Variants of an antibody Fv against a DUF6314 domain-containing protein

The target is a DUF6314 domain-containing protein from Gammaproteobacteria.

Target sequence: MSAITSMSFEATPGPRSPTGWRGHGTARVCCRTDGDVQRLIERGRFLPSGATRAFAFHNTYRWAFDETMLRLAHERFGAETPVELVELVADGPDSLIARAAHVCGADHYTARLVLVADGFDLIWSIDGPAKQEHLCYHYRAAGL

Starting Fv, numbered sequentially along each chain, with H: and L: marking heavy and light residues and target residues left unprefixed: VH: QVQLQESGPGLVKPSQTLSLTCSFSGFSDFKIFVEDGWIRQPSGKGLEWLAYIAFKDAKFYNPSLKSRLTISKDTSKNQVSLKITSVTAADTAVYFCARPGFGQRSYWGQGTLVTVSS VL: DIQMTQSTSSLSASVGDRVTITCRASQRVDDYLAWYQQKPGKAVKLLIYYTNNLSSGVPSRFSGSGSGTDYTLTISSLQQEDFATYFCQQFKRLPLTFGQGTKLEIK

Computed backbone of the complex, before any changes:
Amino acid sequence: MSAITSMSFEATPGPRSPTGWRGHGTARVCCRTDGDVQRLIERGRFLPSGATRAFAFHNTYRWAFDETMLRLAHERFGAETPVELVELVADGPDSLIARAAHVCGADHYTARLVLVADGFDLIWSIDGPAKQEHLCYHYRAAGL
Amino acid sequence: QVQLQESGPGLVKPSQTLSLTCSFSGFSDFKIFVEDGWIRQPSGKGLEWLAYIAFKDAKFYNPSLKSRLTISKDTSKNQVSLKITSVTAADTAVYFCARPGFGQRSYWGQGTLVTVSS
Amino acid sequence: DIQMTQSTSSLSASVGDRVTITCRASQRVDDYLAWYQQKPGKAVKLLIYYTNNLSSGVPSRFSGSGSGTDYTLTISSLQQEDFATYFCQQFKRLPLTFGQGTKLEIK
């Protein structure tokens, strides 16, 4: 986690989301450790498919680990009011899965984290009657 | 394209409950970690943040009004609602809904005027 | 609560002028600061987030700077369409708070 220096992501709507947001982003990542918490500060650009103009973005994600669980939150409103996103638990030697699916209306939100040689992938899946979205975030360490 | 539209009563009598609805169109939910909320502006005054609702229905309220505010969302209708109980003339304002989206594009509605008058 | 102060409530300038609007926080906000533009009859528009990052679609004549408690919005060459009220906003901690606004009027 603390060696991560970059991130890229893809947003890929499925067949049930024909007007879904599609595109690719890249970011630099700065990791700061504060006790049991690691903050990944992400600064980058997102280019929607078919667009000629990318959007700048800046996000801070709070990763907290305890003995059994990895908690992810965003700090878009500062470090004192994190917004919890998902709790990840192990489901294999190199894989974590969301402890519970979050249900929002008829849509199901879940996540998986997969360790790879030079970082990890965070995969979000949204599935519902009129919505199918897939976001894959590739976090990578420099110099691997 | 992307639109936020506020809907409200226009005129509310003192002591009643003010109900507001914001409808979102043109957005994609694959940005699953956005926050939606409400800001108001009394005539000739500054902007005052009221509430926002985040992923997993986490709700945050301005403490100065917390006991009178209720924020909720209906994801099947792409709507966010705000109720303010026991209104007084001090609640007369233009009410905006917003998706602040810090680090991404931020979107605001054009505002709806609510007047609290006998 | 962090109070945001814009000491100038109204500012007159001519097209082509360089304009600076200031904002001061009662506590450190450490770059968690945004600038908004409000025109009558139009939606409020984010200009700058996180002190100095231009939001998409904002002309390059807008810029932001500052640190700690003191922040500025600069318009390098004022245009007719920049005629508006400008607000700073902190997002370091809740409650989210805005400056009182600076109305930019064209002479």
């Amino acid at each position: 986690m603390s060696a991560i220096t970059s991130m890229s992501f893809e947003a890929t709507p499925g067949p049930r989301s024909p007007t879904g947001w599609r595109g690719h982003g890249t970011a630099r990542v700065c990791c700061r450790t504060d006790g049991d918490v690691q903050r990944l500060i992400e600064r980058g650009r997102f280019l929607p498919s078919g667009a000629t103009r990318a959007f700048a973005f800046h996000n801070t994600y709070r990763w907290a680990f305890d003995e059994t669980m990895l908690r992810l939150a965003h700090e878009r409103f500062g470090a004192e009011t994190p917004v919890e996103l998902v709790e990840l638990v192990a489901d294999g030697p190199d894989s974590l899965i969301a402890r519970a699916a979050h249900v929002c209306g008829a849509d199901h939100y879940t996540a998986r984290l997969v360790l790879v040689a030079d970082g990890f992938d965070l995969i979000w899946s949204i599935d519902g009657p009129a919505k199918q979205e897939h976001l894959c975030y590739h976090y990578r360490a420099a110099g691997l | 394209q992307v639109q936020l539209q506020e809907s409200g009563p226009g005129l509310v009598k003192p002591s009643q409950t003010l109900s507001l609805t914001c409808s979102f169109s043109g957005f994609s939910d694959f940005k699953i970690f956005v926050e939606d909320g409400w800001i108001r502006q009394p005539s000739g005054k500054g902007l005052e943040w009221l509430a926002y609702i985040a992923f997993k229905d986490a709700k945050f309220y301005n403490p100065s009004l917390k006991s009178r505010l209720t924020i909720s969302k209906d994801t099947s209708k792409n709507q966010v609602s705000l109720k303010i109980t026991s209104v007084t003339a001090a609640d007369t304002a233009v009410y905006f809904c917003a998706r602040p989206g810090f680090g991404q594009r931020s979107y605001w509605g054009q505002g709806t005027l609510v007047t609290v008058s006998s | 609560d962090i109070q945001m102060t814009q000491s100038t409530s109204s500012l007159s300038a001519s097209v082509g002028d360089r304009v600076t609007i200031t904002c001061r926080a009662s506590q450190r906000v450490d770059d968690y600061l945004a600038w908004y533009q409000q025109k009558p009859g139009k939606a409020v528009k984010l200009l700058i987030y996180y002190t100095n990052n231009l939001s998409s679609g904002v002309p390059s004549r807008f810029s932001g700077s500052g640190s700690g408690t003191d922040y500025t919005l600069t318009i390098s060459s004022l245009q007719q369409e920049d005629f508006a009220t400008y607000f700073c906003q902190q997002f370091k901690r809740l409650p989210l708070t805005f400056g009182q606004g600076t109305k930019l009027e064209i002479k």

All structures and shifts in binding described here are predicted by computation rather than measured.

1. H:K56L replaces a CDR-H2 lysine that hydrogen-bonds to the L85 backbone and rests against H102. With this change included, the binder is predicted to fall far behind the parent sequence, here the starting Fv. No reliable bound arrangement emerges. Leucine's side chain cannot donate a hydrogen bond, which may explain the loss.

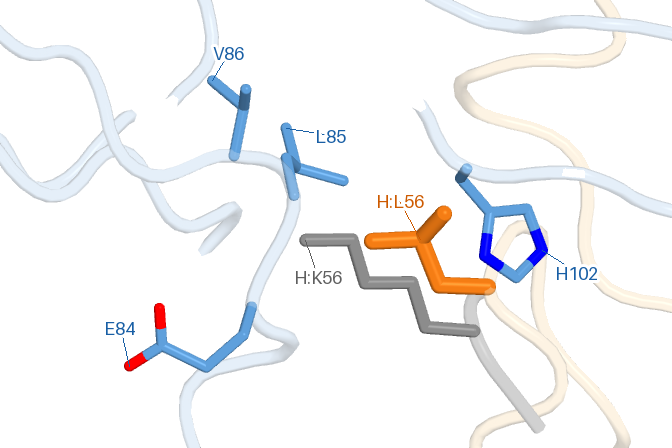
H:K56L near E84, L85 and H102, with the old side chain gray, the new one orange and target residues blue. Throughout, dashed lines are the polar contacts of just the one model drawn; the text goes by what most predictions agree on, which may be fewer bonds.

2. H:K31Y changes a CDR-H1 lysine that grazes W21, and H:F102D a CDR-H3 phenylalanine with no consistent contact. Introduced into the parent sequence, they produce no net shift in predicted binding and are not kept. The tyrosine finds no steady partner, while the aspartate meets N59 and forms a backbone-to-backbone hydrogen bond with H58. Burying its charge may offset these gains.

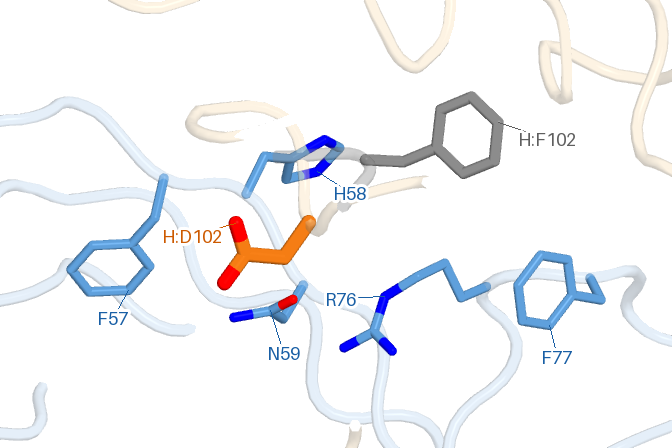
H:F102D near F57, H58, N59 and R76.

3. H:V34I alters a CDR-H1 valine with no lasting target contact, and L:F91S a CDR-L3 ring that skims R76, F77 and G78. The mutant is classified as strongly affinity-reducing in the prediction and is discarded. Its placement on the target is uncertain. Either residue might support the shape of the binding loops, but their effects cannot be separated.

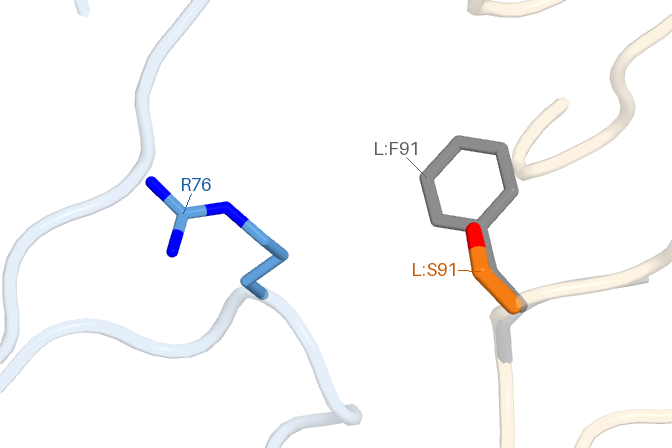
L:F91S beside R76.

4. H:R105Y replaces a CDR-H3 arginine lying against F55. With the tyrosine included, the binder is expected to track the parent sequence closely, so the arginine stays. The tyrosine makes no stable contact, but the Fv shifts and H:F27 reaches W21, F46 and P48, perhaps compensating.

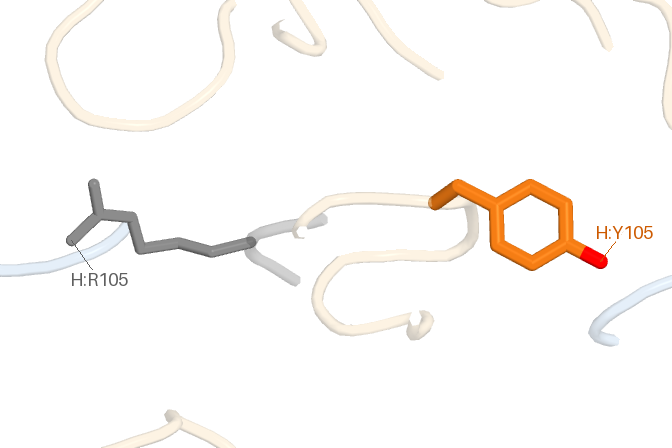
H:R105Y, with the old binder superimposed on the new pose.

5. H:F33L changes a CDR-H1 residue that touches L85 and W124 and hydrogen-bonds through its backbone to R76. H:P100Q changes a CDR-H3 proline that brushes F77. Together they produce a large gain in predicted binding, and this variant becomes the parent sequence. The leucine settles against Y61, H74 and R76, and the glutamine against F77. The H:G101 backbone now bonds to R76, and H:Q104 to the R76 backbone. A smaller side chain and a freer backbone may let both loops close around R76, though neither change can be credited alone.

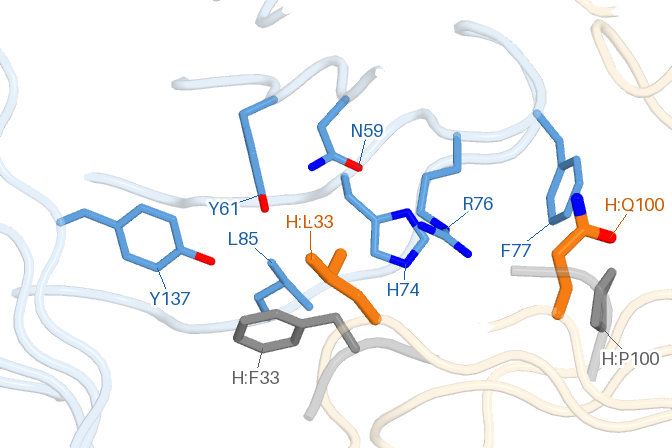
H:F33L and H:P100Q among Y61, H74, R76 and F77.

6. L:F91P replaces a ring on the fringe of R76 and F77, and H:L33H the leucine contacting Y61, H74 and R76. The mutant is classed as affinity-neutral by prediction and is not retained. Histidine touches W21, hydrogen-bonds to Y137 and bonds through its backbone to R76. These interactions may balance the loss of the H:Q100 contact with F77 and the H:Q104 bond to R76.

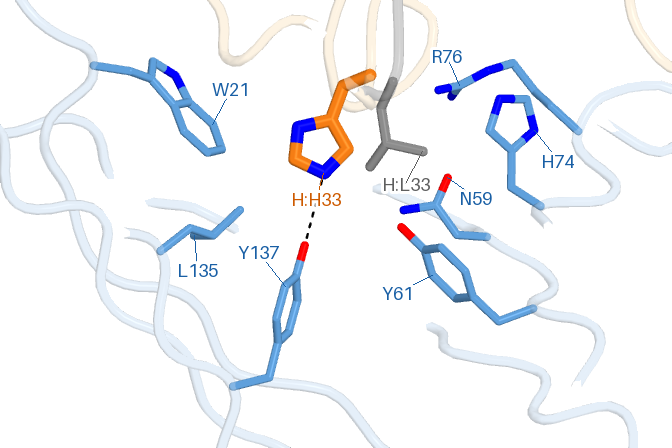
H:L33H near W21, R76 and Y137.

7. H:G101L adds a side chain to the CDR-H3 glycine whose backbone bonds to R76. As long as it is included, the binder is predicted to underperform the parent sequence by a wide margin. The leucine finds no regular partner, H:L33 loses R76, H:Q100 loses F77, and the H:Q104 bond to R76 breaks. The loop probably needs glycine's small size or flexibility to sit here.

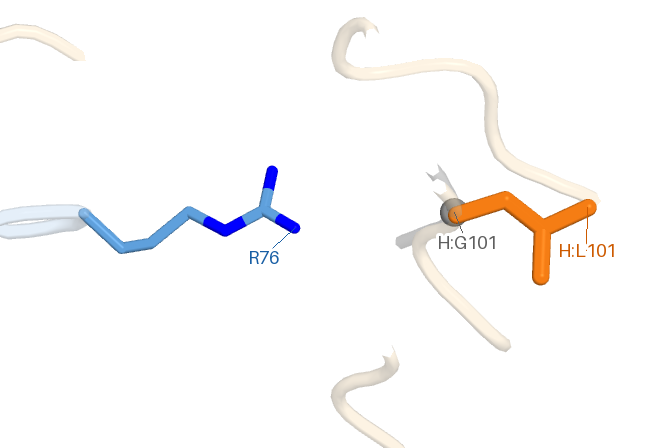
H:G101L beside R76.

8. L:L94Y replaces a CDR-L3 leucine that touches F77 and T81. Introduced into the parent sequence, it produces a large loss in modelled binding. Tyrosine keeps only T81, and H:L33 separates from H74 and R76. The longer, rigid side chain may fit poorly beside F77 and disturb the seating of the heavy chain.

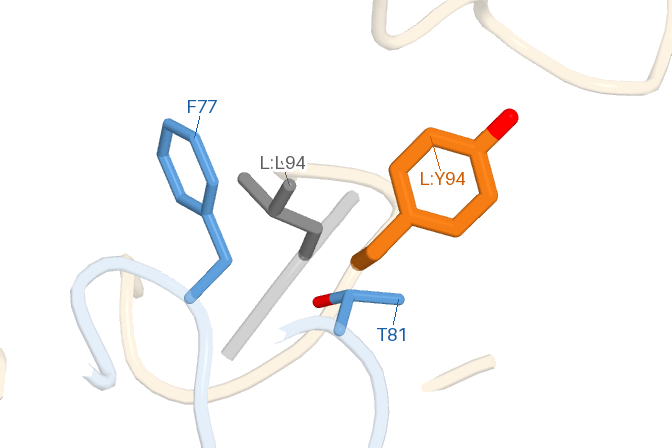
L:L94Y beside F77 and T81.

9. In CDR-H1, H:S28R enlarges a serine that just reaches W21, and H:F30W a phenylalanine set against W21, W124 and L135. The mutant's predicted class is strongly affinity-reducing. Arginine lies against W21, and tryptophan adds I126, E133 and H134, but H:L33 loses Y61, H74 and R76. Extra bulk at one end of the loop appears to lift the other from its site.

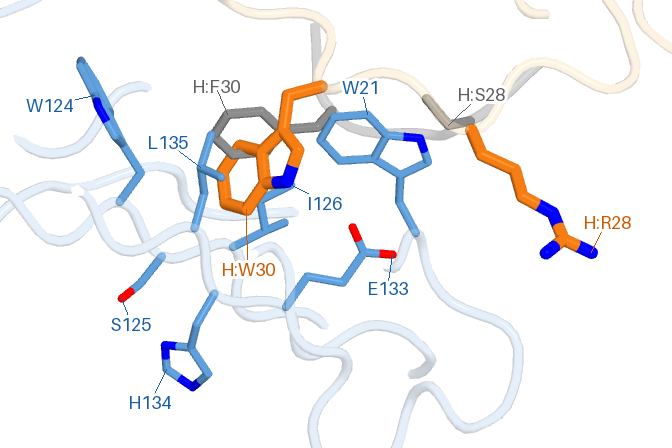
H:S28R and H:F30W near W21, W124, I126 and L135.

10. H:K56S shortens the lysine that touches H102 and bonds to the L85 backbone. With serine in place, the binder is expected to trail the parent sequence badly. Serine bonds to the E84 backbone instead, while H:A54 loses V83 and H:L33 loses H74 and R76. Taken with round 1, this suggests that the position needs both reach and a hydrogen-bond donor.

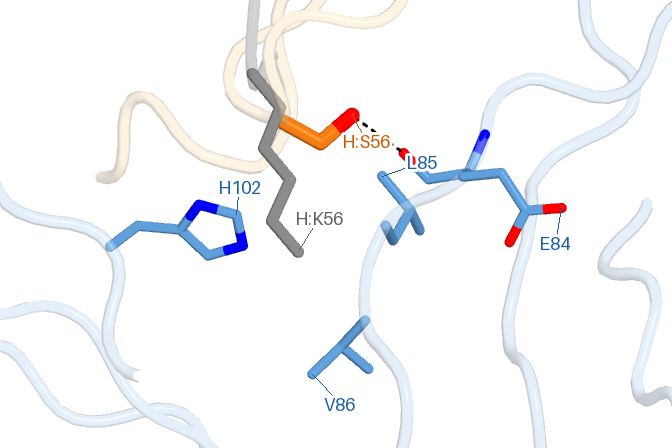
H:K56S near E84, L85 and H102.

11. H:K31P replaces a CDR-H1 lysine that now only grazes Y109. Introduced into the parent sequence, it produces a gain in predicted binding and is carried forward. Proline sits against Y109 and I126, H:I32 gives up Y109, and H:F30 gains E133. The compact, nonpolar ring probably suits this hydrophobic patch and may also steady the loop.

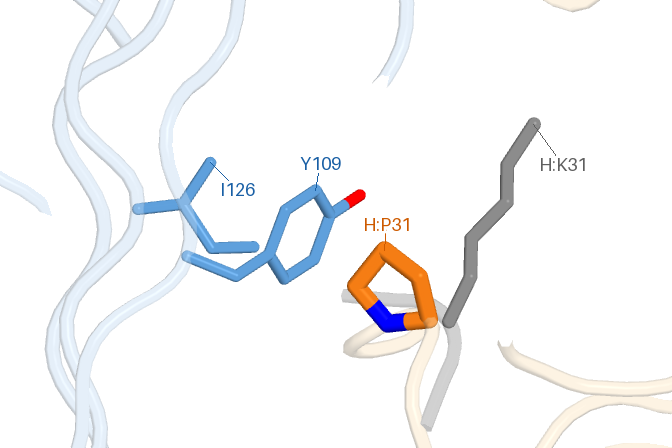
H:K31P beside Y109 and I126.

12. H:K56F replaces the lysine at L85 and H102. L:Y50F removes the hydroxyl from a CDR-L2 tyrosine that lies along A56, F57 and H58 and bonds to the H58 backbone. The prediction classifies this mutant as affinity-reducing. H:F56 contacts L85, H102 and Y109, while L:F50 retains only H58. Neither side chain can hydrogen-bond to the target backbone, and either loss could be responsible.

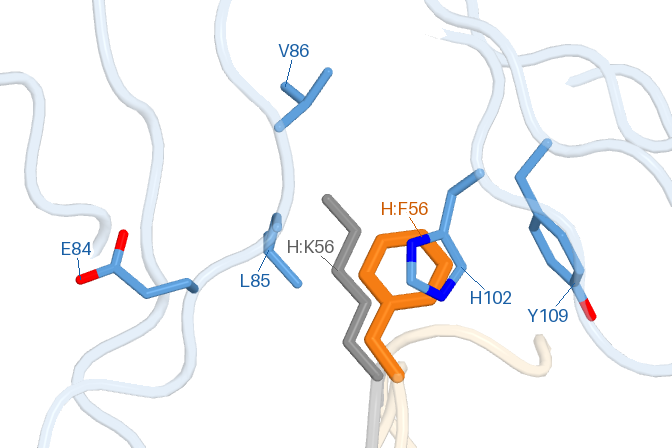
H:K56F near L85, H102 and Y109.

13. L:Y32L changes a CDR-L1 tyrosine resting on H58, and L:L94K the leucine at F77 and T81. As long as both are included, the binder is predicted to underperform the parent sequence. The new leucine hardly reaches H58, whereas lysine retains F77 and T81. H:L33 loses H74 and R76, and H:E35 loses its bond to H74, so the cost may arise partly in the heavy chain.

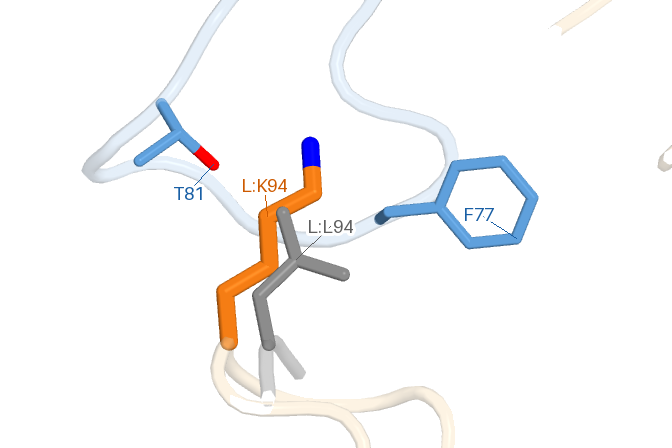
L:L94K beside F77 and T81.

14. H:F55L replaces a CDR-H2 ring contacting L85, H102 and Y109, and L:R93L a CDR-L3 arginine salt-bridged to E80. In the parent sequence, the pair produces a loss in computed binding. H:L55 keeps the same partners, while L:L93 merely skims F77 and G78. The missing salt bridge, the smaller hydrophobic surface at H:55, or both may account for the result.

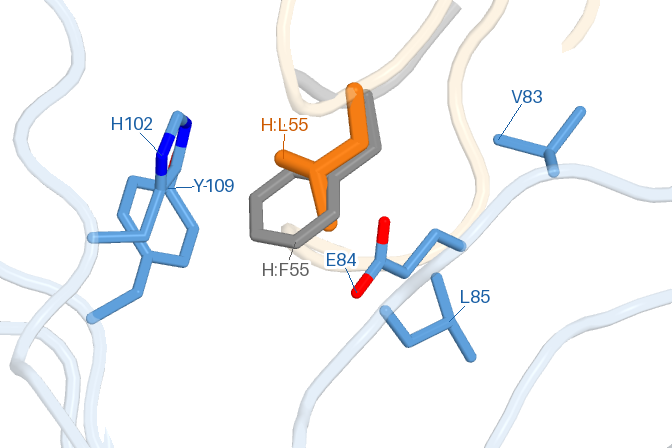
H:F55L near L85, H102 and Y109.

15. In CDR-H1, H:S28T alters a serine that touches G20 and pairs backbones with W21. H:E35Y replaces a glutamate that hydrogen-bonds to H74, forms a salt bridge with R76 and touches F77. The mutant is predicted to be affinity-neutral and is not adopted. Threonine adds T19, while tyrosine keeps the H74 bond and lies against R76, F77 and V83. The added contact may make up for the lost charge pair.

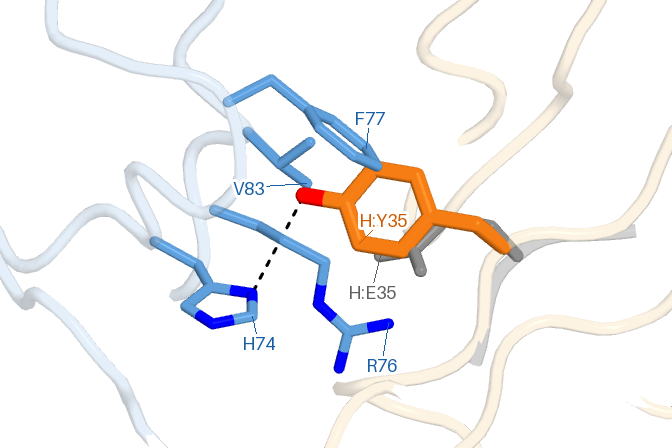
H:E35Y among H74, R76, F77 and V83.

16. H:L33Y replaces the leucine seated against Y61, H74 and R76. With this change included, the binder is expected to bind less well than the parent sequence. Tyrosine trades Y61 for V83, H:S28 loses its bond to W21, and H:F30 leaves W124 and I126. The large ring seems to be accommodated at the expense of the rest of CDR-H1.

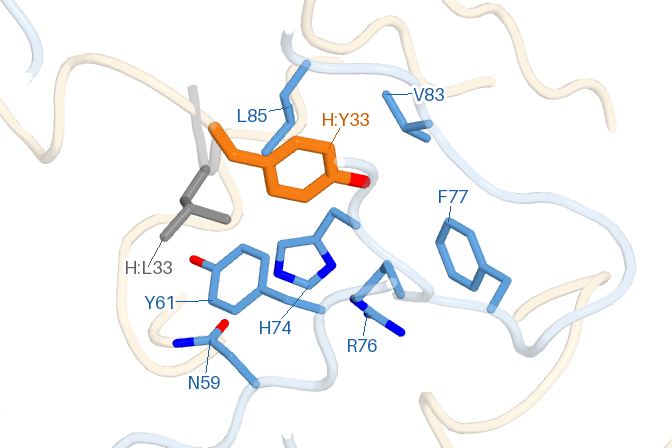
H:L33Y among Y61, H74, R76 and V83.

17. H:P31G removes the proline at Y109 and I126, while H:L33Y again replaces the leucine at Y61, H74 and R76. Introduced together, they produce a loss in predicted binding. Glycine only brushes L135, tyrosine again trades Y61 for V83, and H:F30 moves from W124 and I126 toward F9 and A11. Since the tyrosine is unfavorable alone, glycine's share is unclear.

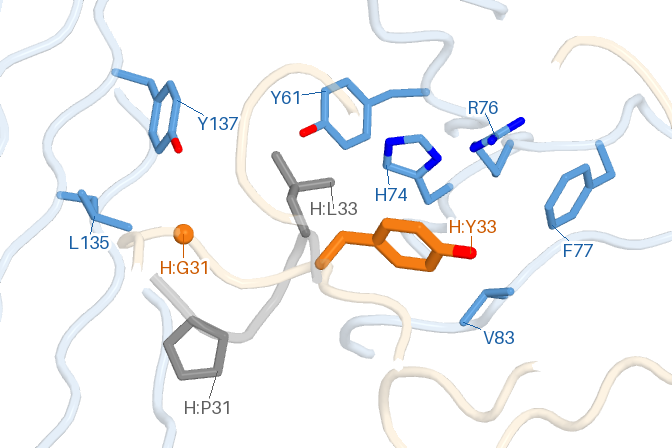
H:P31G and H:L33Y near Y61, H74, R76, V83 and L135.

The best design of the series carries H:K31P, H:F33L and H:P100Q. It is predicted to bind far better than the starting Fv, and its interface is modelled with confidence.

Final sequence: VH: QVQLQESGPGLVKPSQTLSLTCSFSGFSDFPILVEDGWIRQPSGKGLEWLAYIAFKDAKFYNPSLKSRLTISKDTSKNQVSLKITSVTAADTAVYFCARQGFGQRSYWGQGTLVTVSS VL: DIQMTQSTSSLSASVGDRVTITCRASQRVDDYLAWYQQKPGKAVKLLIYYTNNLSSGVPSRFSGSGSGTDYTLTISSLQQEDFATYFCQQFKRLPLTFGQGTKLEIK

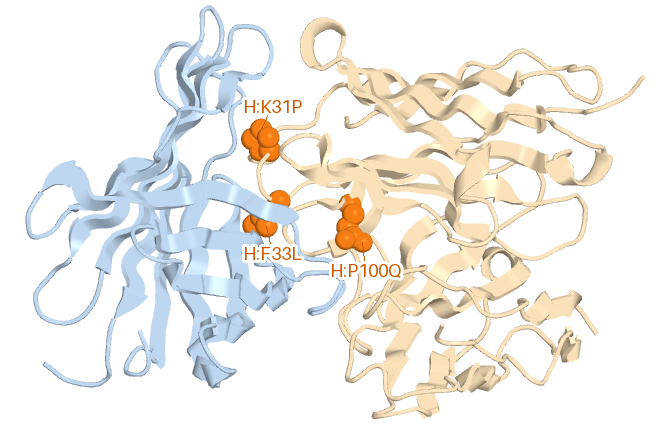
The whole final complex, with the target pale blue, the binder pale orange and side chains that differ from the start as orange spheres.

The predictions favor a binder that fits closely around H74, R76 and F77. That fit uses a medium-sized side chain at H:33, with leucine there accompanied by glutamine at H:100, and glycine at H:101. H:35 supplies a hydrogen bond to H74. Histidine at H:33 and tyrosine at H:35 appear tolerated, though each is seen only alongside another change. Along the target's hydrophobic strands, the favored residues are phenylalanine at H:30, against W21, W124 and L135, and proline at H:31, against Y109 and I126.

The predictions also favor lysine at H:56 to reach the L85 backbone and leucine at L:94 beside F77. Paired changes give weaker support for keeping aromatic residues at H:55 and L:32, tyrosine at L:50 and arginine at L:93. They argue against bulk at H:101, tyrosine at H:33 or L:94, short or nonpolar residues at H:56, enlarging H:28 and H:30 together, and combining H:V34I with L:F91S. New contacts elsewhere are not expected to repay pulling the heavy-chain loops away from R76.